# Side-chain changes in a nanobody against a HicA toxin

The target is a bacterial addiction module toxin of the HicA family: MGLLSGLSYRDIARKLRVAGFEFDRTAKGSHEIWRNKLDGRRTTVPHHPGTLPEGTVRAIIRQAGLSVSEFIDL

The starting binder is a nanobody (VHH): EVQLVESGGGLVQPGGSLRLSCAASGFTFSDNLMSWVRQAPGKGLEWIGRISPRGYTGYNPSLKSLVTISRDNSKNTLYLQMNSLRAEDTATYYCATGTPDPNSNSAKFYWGQGTTVTVSS

Here is the predicted structure of the unmutated complex.
């Protein structure tokens, strides 16, 4: 059981907002682009029901420029 | 109302050290991720780093060896320790935070007025 299991889209969105990200636009499929005004980073978040795969969550975190420890703390 | 006030800037010699402070009010400081950014004269903003509510940090890789971010949640104060300062570190330094906007799906960003650090002999 990984540290990033059990997170939904809403959990991800809340944590990203706390980190300074905001929804920017919808991309292909169910994917959303989120941008951080402070450092100019963007991350892509799939918007679908249920929990996101742990690998997807890790990709979101990496693209956002956060560590796993920071993200869990949010 | 959210307020962020930076202090501690000034003139410092190359190789010197300086500690900047950011006093925060108008929000729950202990729940918020805090960031430091800087702007050198005539340049855009450069992200320095951030610190999570419980103290996990992330840094700009090019600055990682020179800076340390800390916070004191009991004093609502954010700190930036800078060491081995160089002329290129001359800039205005800002603290910043983003909070969820209750009226939209975005976050409101708040910035201080900045504190100026000049590294010169």
């Amino acid at each position: 059981m990984g540290l990033l299991s059990g997170l939904s889209y809403r959990d991800i969105a809340r944590k990203l907002r706390v980190a300074g990200f905001e929804f920017d636009r919808t991309a292909k499929g169910s994917h959303e682009i989120w941008r951080n005004k402070l450092d100019g980073r963007r991350t892509t978040v799939p918007h679908h029901p249920g929990t996101l795969p742990e690998g997807t969550v890790r990709a979101i975190i990496r693209q956002a420029g956060l560590s796993v420890s920071e993200f869990i703390d949010l | 109302e959210v307020q962020l006030v930076e202090s501690g800037g000034g003139l410092v010699q190359p190789g010197g050290s300086l500690r900047l402070s950011c006093a925060a009010s108008g929000f729950t400081f202990s729940d918020n991720l805090m960031s430091w950014v800087r702007q050198a004269p005539g340049k855009g903003l450069e992200w320095i780093g951030r610190i999570s509510p419980r103290g996990y940090t992330g840094y700009n890789p090019s600055l990682k060896s020179l800076v340390t971010i800390s916070r004191d949640n009991s004093k609502n104060t954010l700190y930036l320790q800078m060491n081995s300062l160089r002329a290129e570190d001359t800039a205005t330094y800002y603290c910043a935070t983003g909070t969820p906007d209750p009226n939209s799906n975005s976050a409101k960003f708040y910035w201080g007025q900045g504190t100026t650090v000049t590294v010169s002999s």

Residues are numbered sequentially along each chain, not by an antibody scheme. On one side of the site, the nanobody's CDR2 loop meets a target helix carrying the acidic E70 and D73. On the other, CDR3 reaches the target's R17 and G20 and, together with the framework, covers the target loop around L38. All structures and binding outcomes here are computed, not measured.

Each mutant is compared with the parent, the best design so far, and only an improvement replaces it.

1. L33W+G58L. Of the parent and this mutant, the parent is predicted to be the far better binder. Its L33 rests against target A19 and L74, while G58 grazes target E70. The mutant cannot be placed reliably on the target. Added bulk may be responsible, but neither mutation is tested alone.

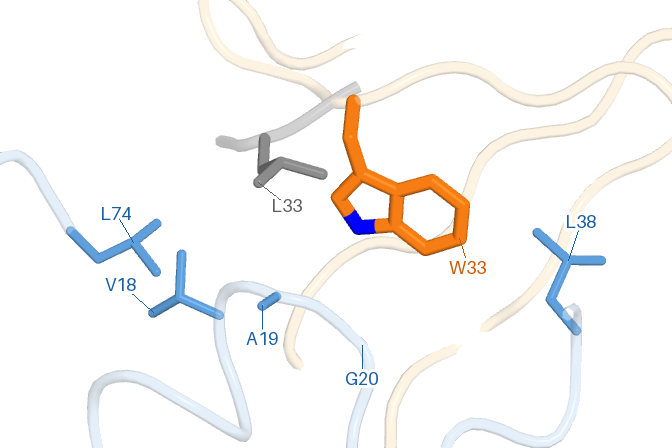
L33W beside target A19, L38 and L74, with the old side chain gray, the new one orange and target residues blue. Each close-up shows one of several predicted models, with close polar atoms joined by dashes; a bond that most other predictions lack is treated as absent in the text.

2. Y56N. With this mutation, the nanobody is expected to bind less tightly. Y56 lies across target S69, E70 and D73, whereas asparagine offers just a hydrogen bond to D73. That bond apparently cannot replace the ring's broad coverage of the helix.

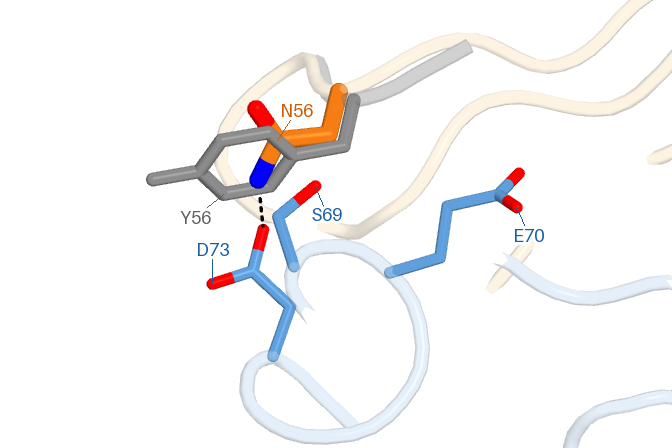
Y56N with target S69, E70 and D73.

3. R54E+A107G. Predicted affinity falls steeply. R54 forms a salt bridge and a backbone hydrogen bond with target D73, while A107 only brushes target R17, F21 and E22. No dependable bound structure emerges for the mutant. Repulsion between E54 and the target's aspartate is plausible, though glycine could also loosen CDR3.

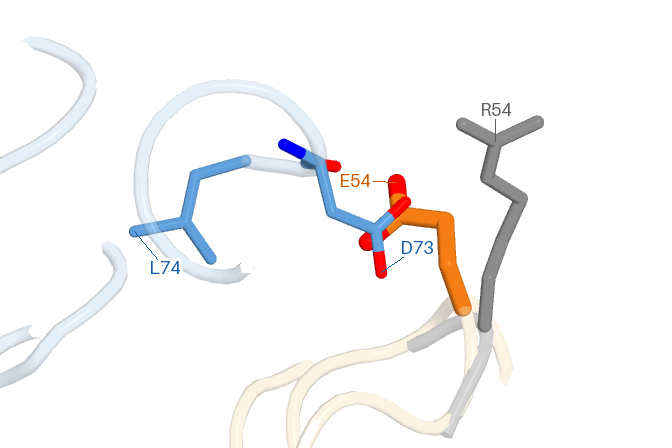
R54E overlaid on the parent's pose, near target D73 and L74.

4. G98V. Modelled binding is stronger than in the parent, and V98 is carried forward. Valine keeps glycine's light contact with target R17 and V18 and extends it to G20. Binder W47 gains contact with target L38, while N105 loses its backbone hydrogen bond to target R17 and F109 leaves target K37. These contacts do not clearly explain the gain; valine may steady the loop.

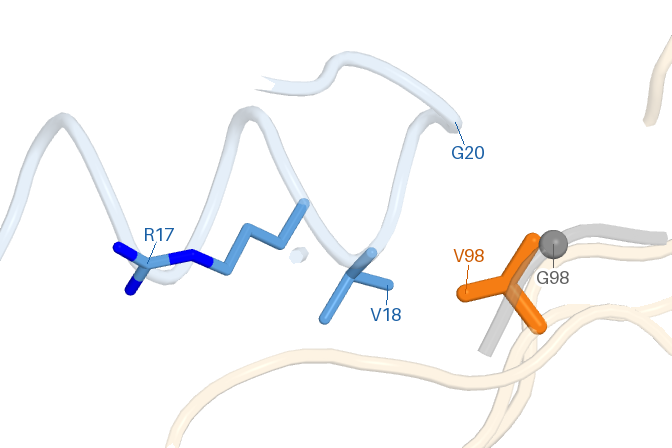
G98V with target R17, V18 and G20.

5. A107I+F109Y. Between parent and mutant, the prediction favors the mutant, which becomes the new parent. Where alanine hardly reached target R17, I107 sits against R17, G20 and E22 and hydrogen-bonds to E22 through its backbone. Y109 keeps the contact with target L38, and N105 gains a hydrogen bond to target R17. Better filling at 107 is a likely contributor, though the mutations are not separated.

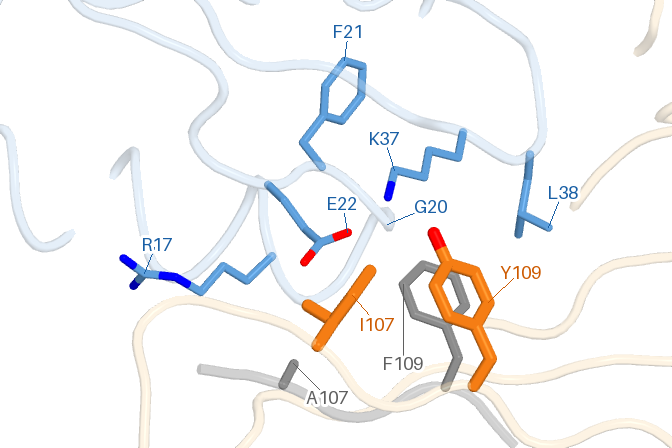
A107I+F109Y among target R17, G20, E22 and L38.

6. R54K+G58F. This nanobody is predicted to hold the target less tightly. Lysine preserves the salt bridge with target D73, but the backbone hydrogen bond goes. F58 reaches target R41 and G65, where glycine only skimmed E70. Despite some new packing elsewhere, binder R50 loses target D39 and L66, and S52 loses its hydrogen bond to target D73, suggesting that the pair unsettles CDR2.

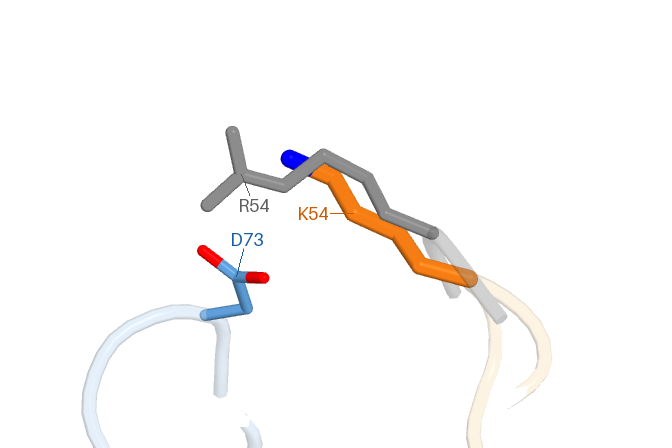
R54K beside target D73.

7. T57N+N105D. Computed affinity is roughly maintained, so the parent stays. Either residue at 57 scarcely meets target E70. D105 keeps the backbone hydrogen bond to target R17 and trades a side-chain hydrogen bond for packing and a salt bridge. The cost of drawing charged groups out of water may offset their attraction.

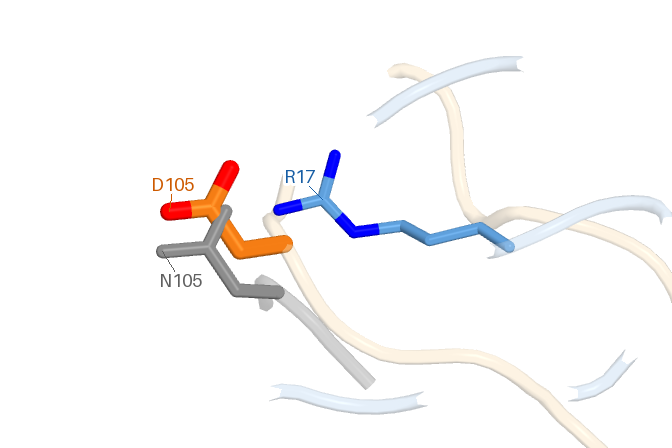
N105D beside target R17.

8. S106R. Binding is modelled as about equal to the parent's, and the mutation is not kept. Serine lightly touches target R17 and E22. Arginine makes a salt bridge with E22 and a hydrogen bond to the backbone of target F23, but it also approaches the target's positive K37, which may cancel the benefit.

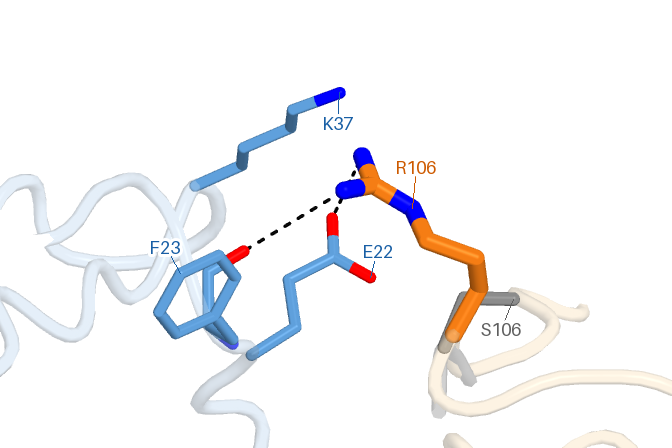
S106R with target E22, F23 and K37.

9. S35D+S52T. Of the two designs, the mutant is the better predicted binder, and both mutations pass into the parent. D35 presses against target L38, which serine only grazed. T52 retains serine's hydrogen bond and packing with target D73 and adds contact with E70. Threonine's extra methyl group plausibly improves the fit while preserving the hydroxyl, although this mutant alone cannot apportion credit.

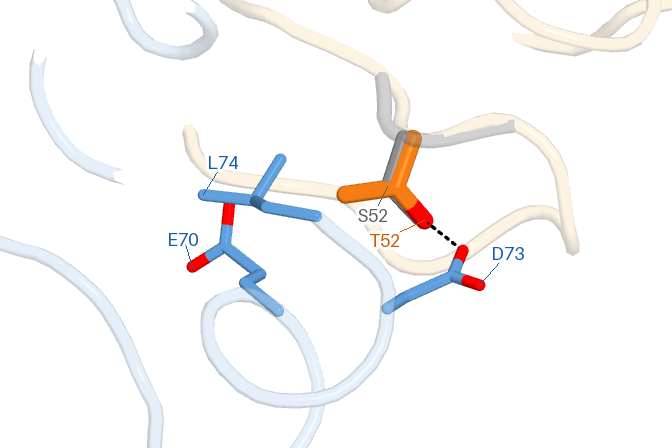
S52T with target E70, D73 and L74.

10. D35S+S106R. The nanobody is expected to bind about as tightly as the parent, which stays. Restoring S35 reduces the contact with target L38 to a light touch. R106 replaces serine's faint contacts with a salt bridge to target E22, again near target K37. Either both mutations matter little or their effects cancel.

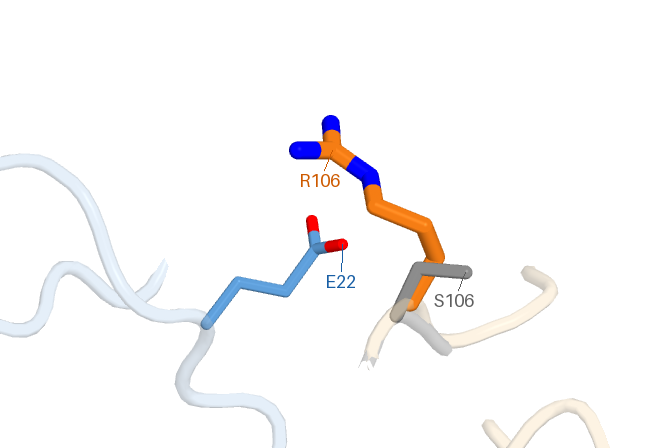
S106R, in the D35S+S106R mutant, beside target E22.

11. S106R. With D35 left in place, predicted affinity is essentially unchanged, and the parent keeps S106. This time arginine, like serine, merely brushes target E22. Since this mutant and the previous one differ only at 35 and fare alike, S52T probably supplied most of the gain in mutant 9.

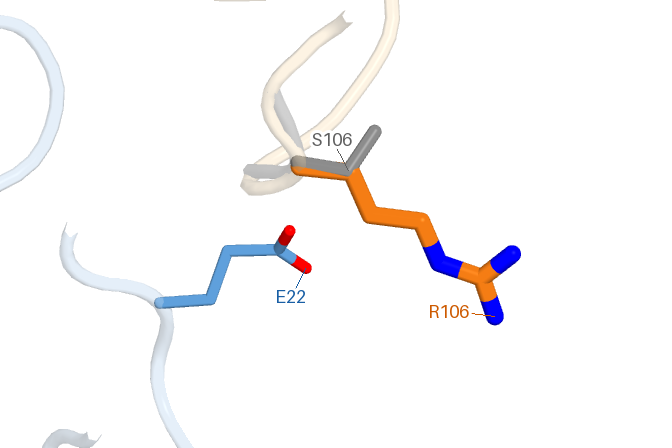
S106R alone beside target E22.

12. T52H+I107H. Modelled binding is far weaker than in the parent. T52 fits against target E70 and D73, and I107 against target R17, G20 and E22, but the mutant has no trustworthy placement. Rigid, polar rings may fit poorly at either position or both.

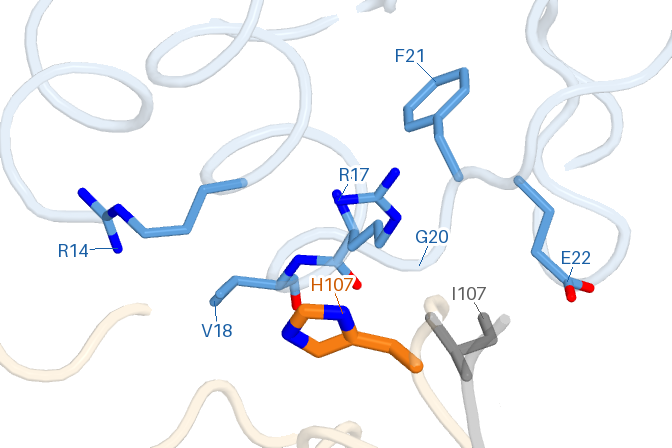
I107H superimposed on the parent's pose, near target R17, G20 and E22.

13. R50Y. The parent is by far the better binder in this prediction. R50 forms salt bridges with target D39 and E70, hydrogen-bonds to the backbone of G65 and leans on L66. The mutant yields no convincing complex, probably because neutral tyrosine cannot link the two acidic residues as a long, positive arginine does.

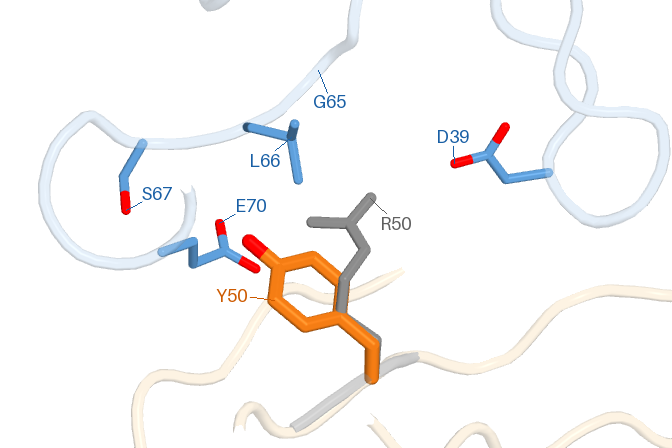
R50Y overlaid on the parent's pose, among target D39, G65, L66 and E70.

14. L33M+I107Y. The nanobody is predicted to bind much less tightly. M33 settles against target A19 and L74, which L33 only skims in this parent. Y107 keeps target R17 but gives up isoleucine's packing with G20 and E22. Binder Y109 picks up packing with target G20, while N105 loses its backbone hydrogen bond to target R17. The losses cluster in CDR3, pointing tentatively to I107Y.

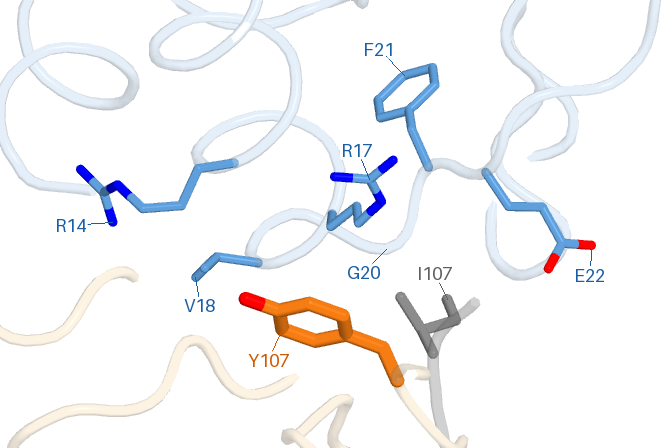
I107Y, in the L33M+I107Y mutant, with target R17, G20 and E22.

15. I107Y. Computed affinity drops sharply, so this mutation is damaging even without L33M. Tyrosine lies against target R17 and V18 instead of spanning R17, G20 and E22. N105 again loses its backbone bond to target R17, and R50 loses its salt bridge to target D39. The ring seems too large for the space isoleucine occupies.

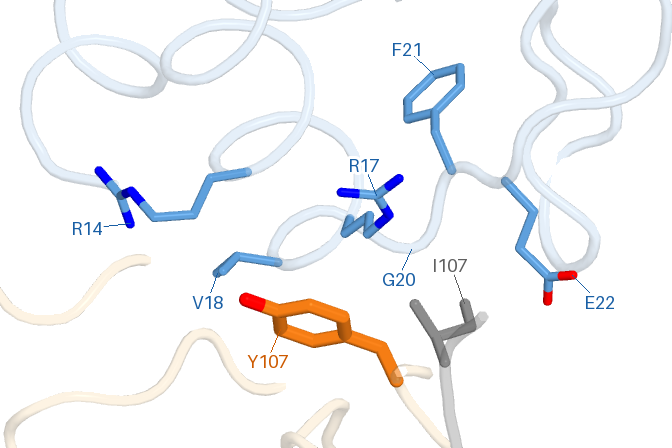
I107Y alone with target R17, V18, G20 and E22.

16. T57Y+Y109L. Predicted binding is weaker than in the parent. Position 57 still hardly touches target E70. L109 keeps contact with target L38 but lacks tyrosine's hydrogen bond to the backbone of G20, while I107 gains contact with target K37. Losing the ring and hydroxyl at 109 is the likelier cause, though T57Y may contribute.

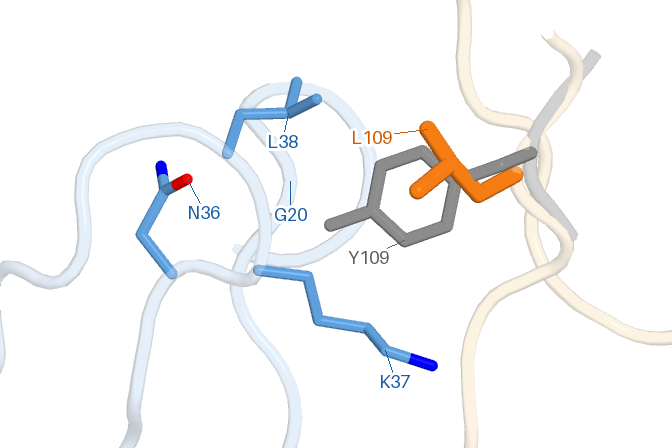
Y109L with target G20, K37 and L38.

17. V98G+I107V. Of the two, the parent is expected to bind better. V107 reaches the same target residues as isoleucine, R17, G20 and E22, and makes a backbone hydrogen bond to E22. G98 loses valine's light target contacts, and N105 loses its backbone bond to target R17. The result fits the earlier benefit of V98, but shortening residue 107 may also cost something.

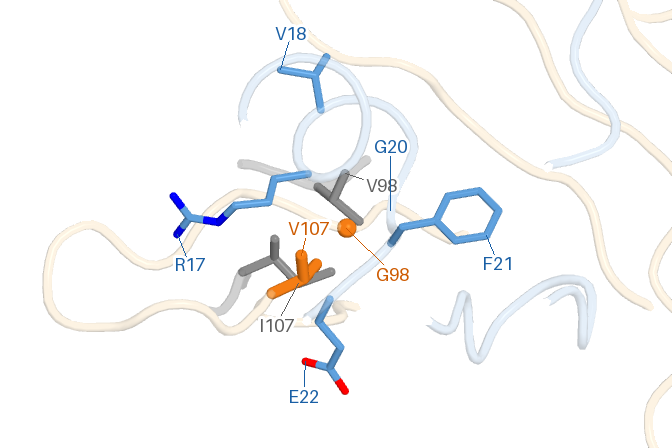
V98G+I107V with target R17, V18, G20 and E22.

18. L33W+D35W. This nanobody is modelled to bind less tightly. Both tryptophans touch more of the target than their predecessors: W33 meets A19, L66 and L74, and W35 adds A19 and G20 to L38. However, binder R50 loses target D39 and L66, and T52 loses its hydrogen bond to target D73. The extra bulk appears to displace more valuable CDR2 contacts.

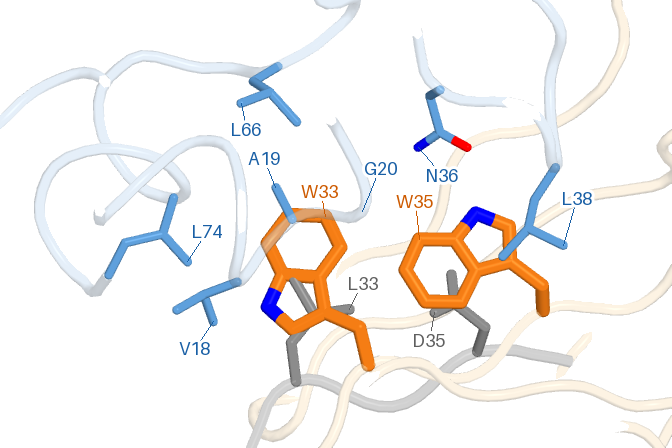
L33W+D35W among target A19, G20, L38, L66 and L74.

The best design overall is mutant 9, which carries S35D+S52T+G98V+A107I+F109Y and is predicted to bind far better than the starting nanobody, with a confidently modelled interface.

Its sequence is: EVQLVESGGGLVQPGGSLRLSCAASGFTFSDNLMDWVRQAPGKGLEWIGRITPRGYTGYNPSLKSLVTISRDNSKNTLYLQMNSLRAEDTATYYCATVTPDPNSNSIKYYWGQGTTVTVSS

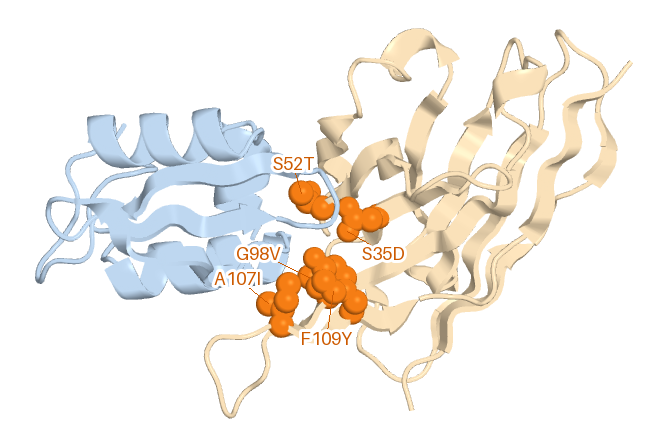
The final complex, with the target pale blue, the binder pale orange and the side chains that differ from the start as orange spheres.

What does this target want? On its acidic side, the predictions favor a positively charged, closely fitted CDR2. Binder R50 links target D39 and E70, R54 pairs with target D73, and the aromatic Y56 covers the helix. A small hydroxyl-bearing residue suits position 52, probably threonine best. The evidence is most direct for R50 and Y56, each mutated alone.

Around target R17 to E22, the predictions favor branched, nonpolar side chains in CDR3: valine at 98 and isoleucine at 107. Target L38 is covered by the binder's aromatic W47, Y109 and W111, with Y109 also bonding to the backbone of target G20.

The changes to avoid are tyrosine at 50 or 107, asparagine in place of the ring at 56 and, on the evidence of paired mutations, a negative charge at 54 or large side chains at 33, 35, 52 and 58. Mutants with extra salt bridges from 105 or 106 bring no predicted gain, and added packing does not appear to pay when it disturbs the contacts of CDR2.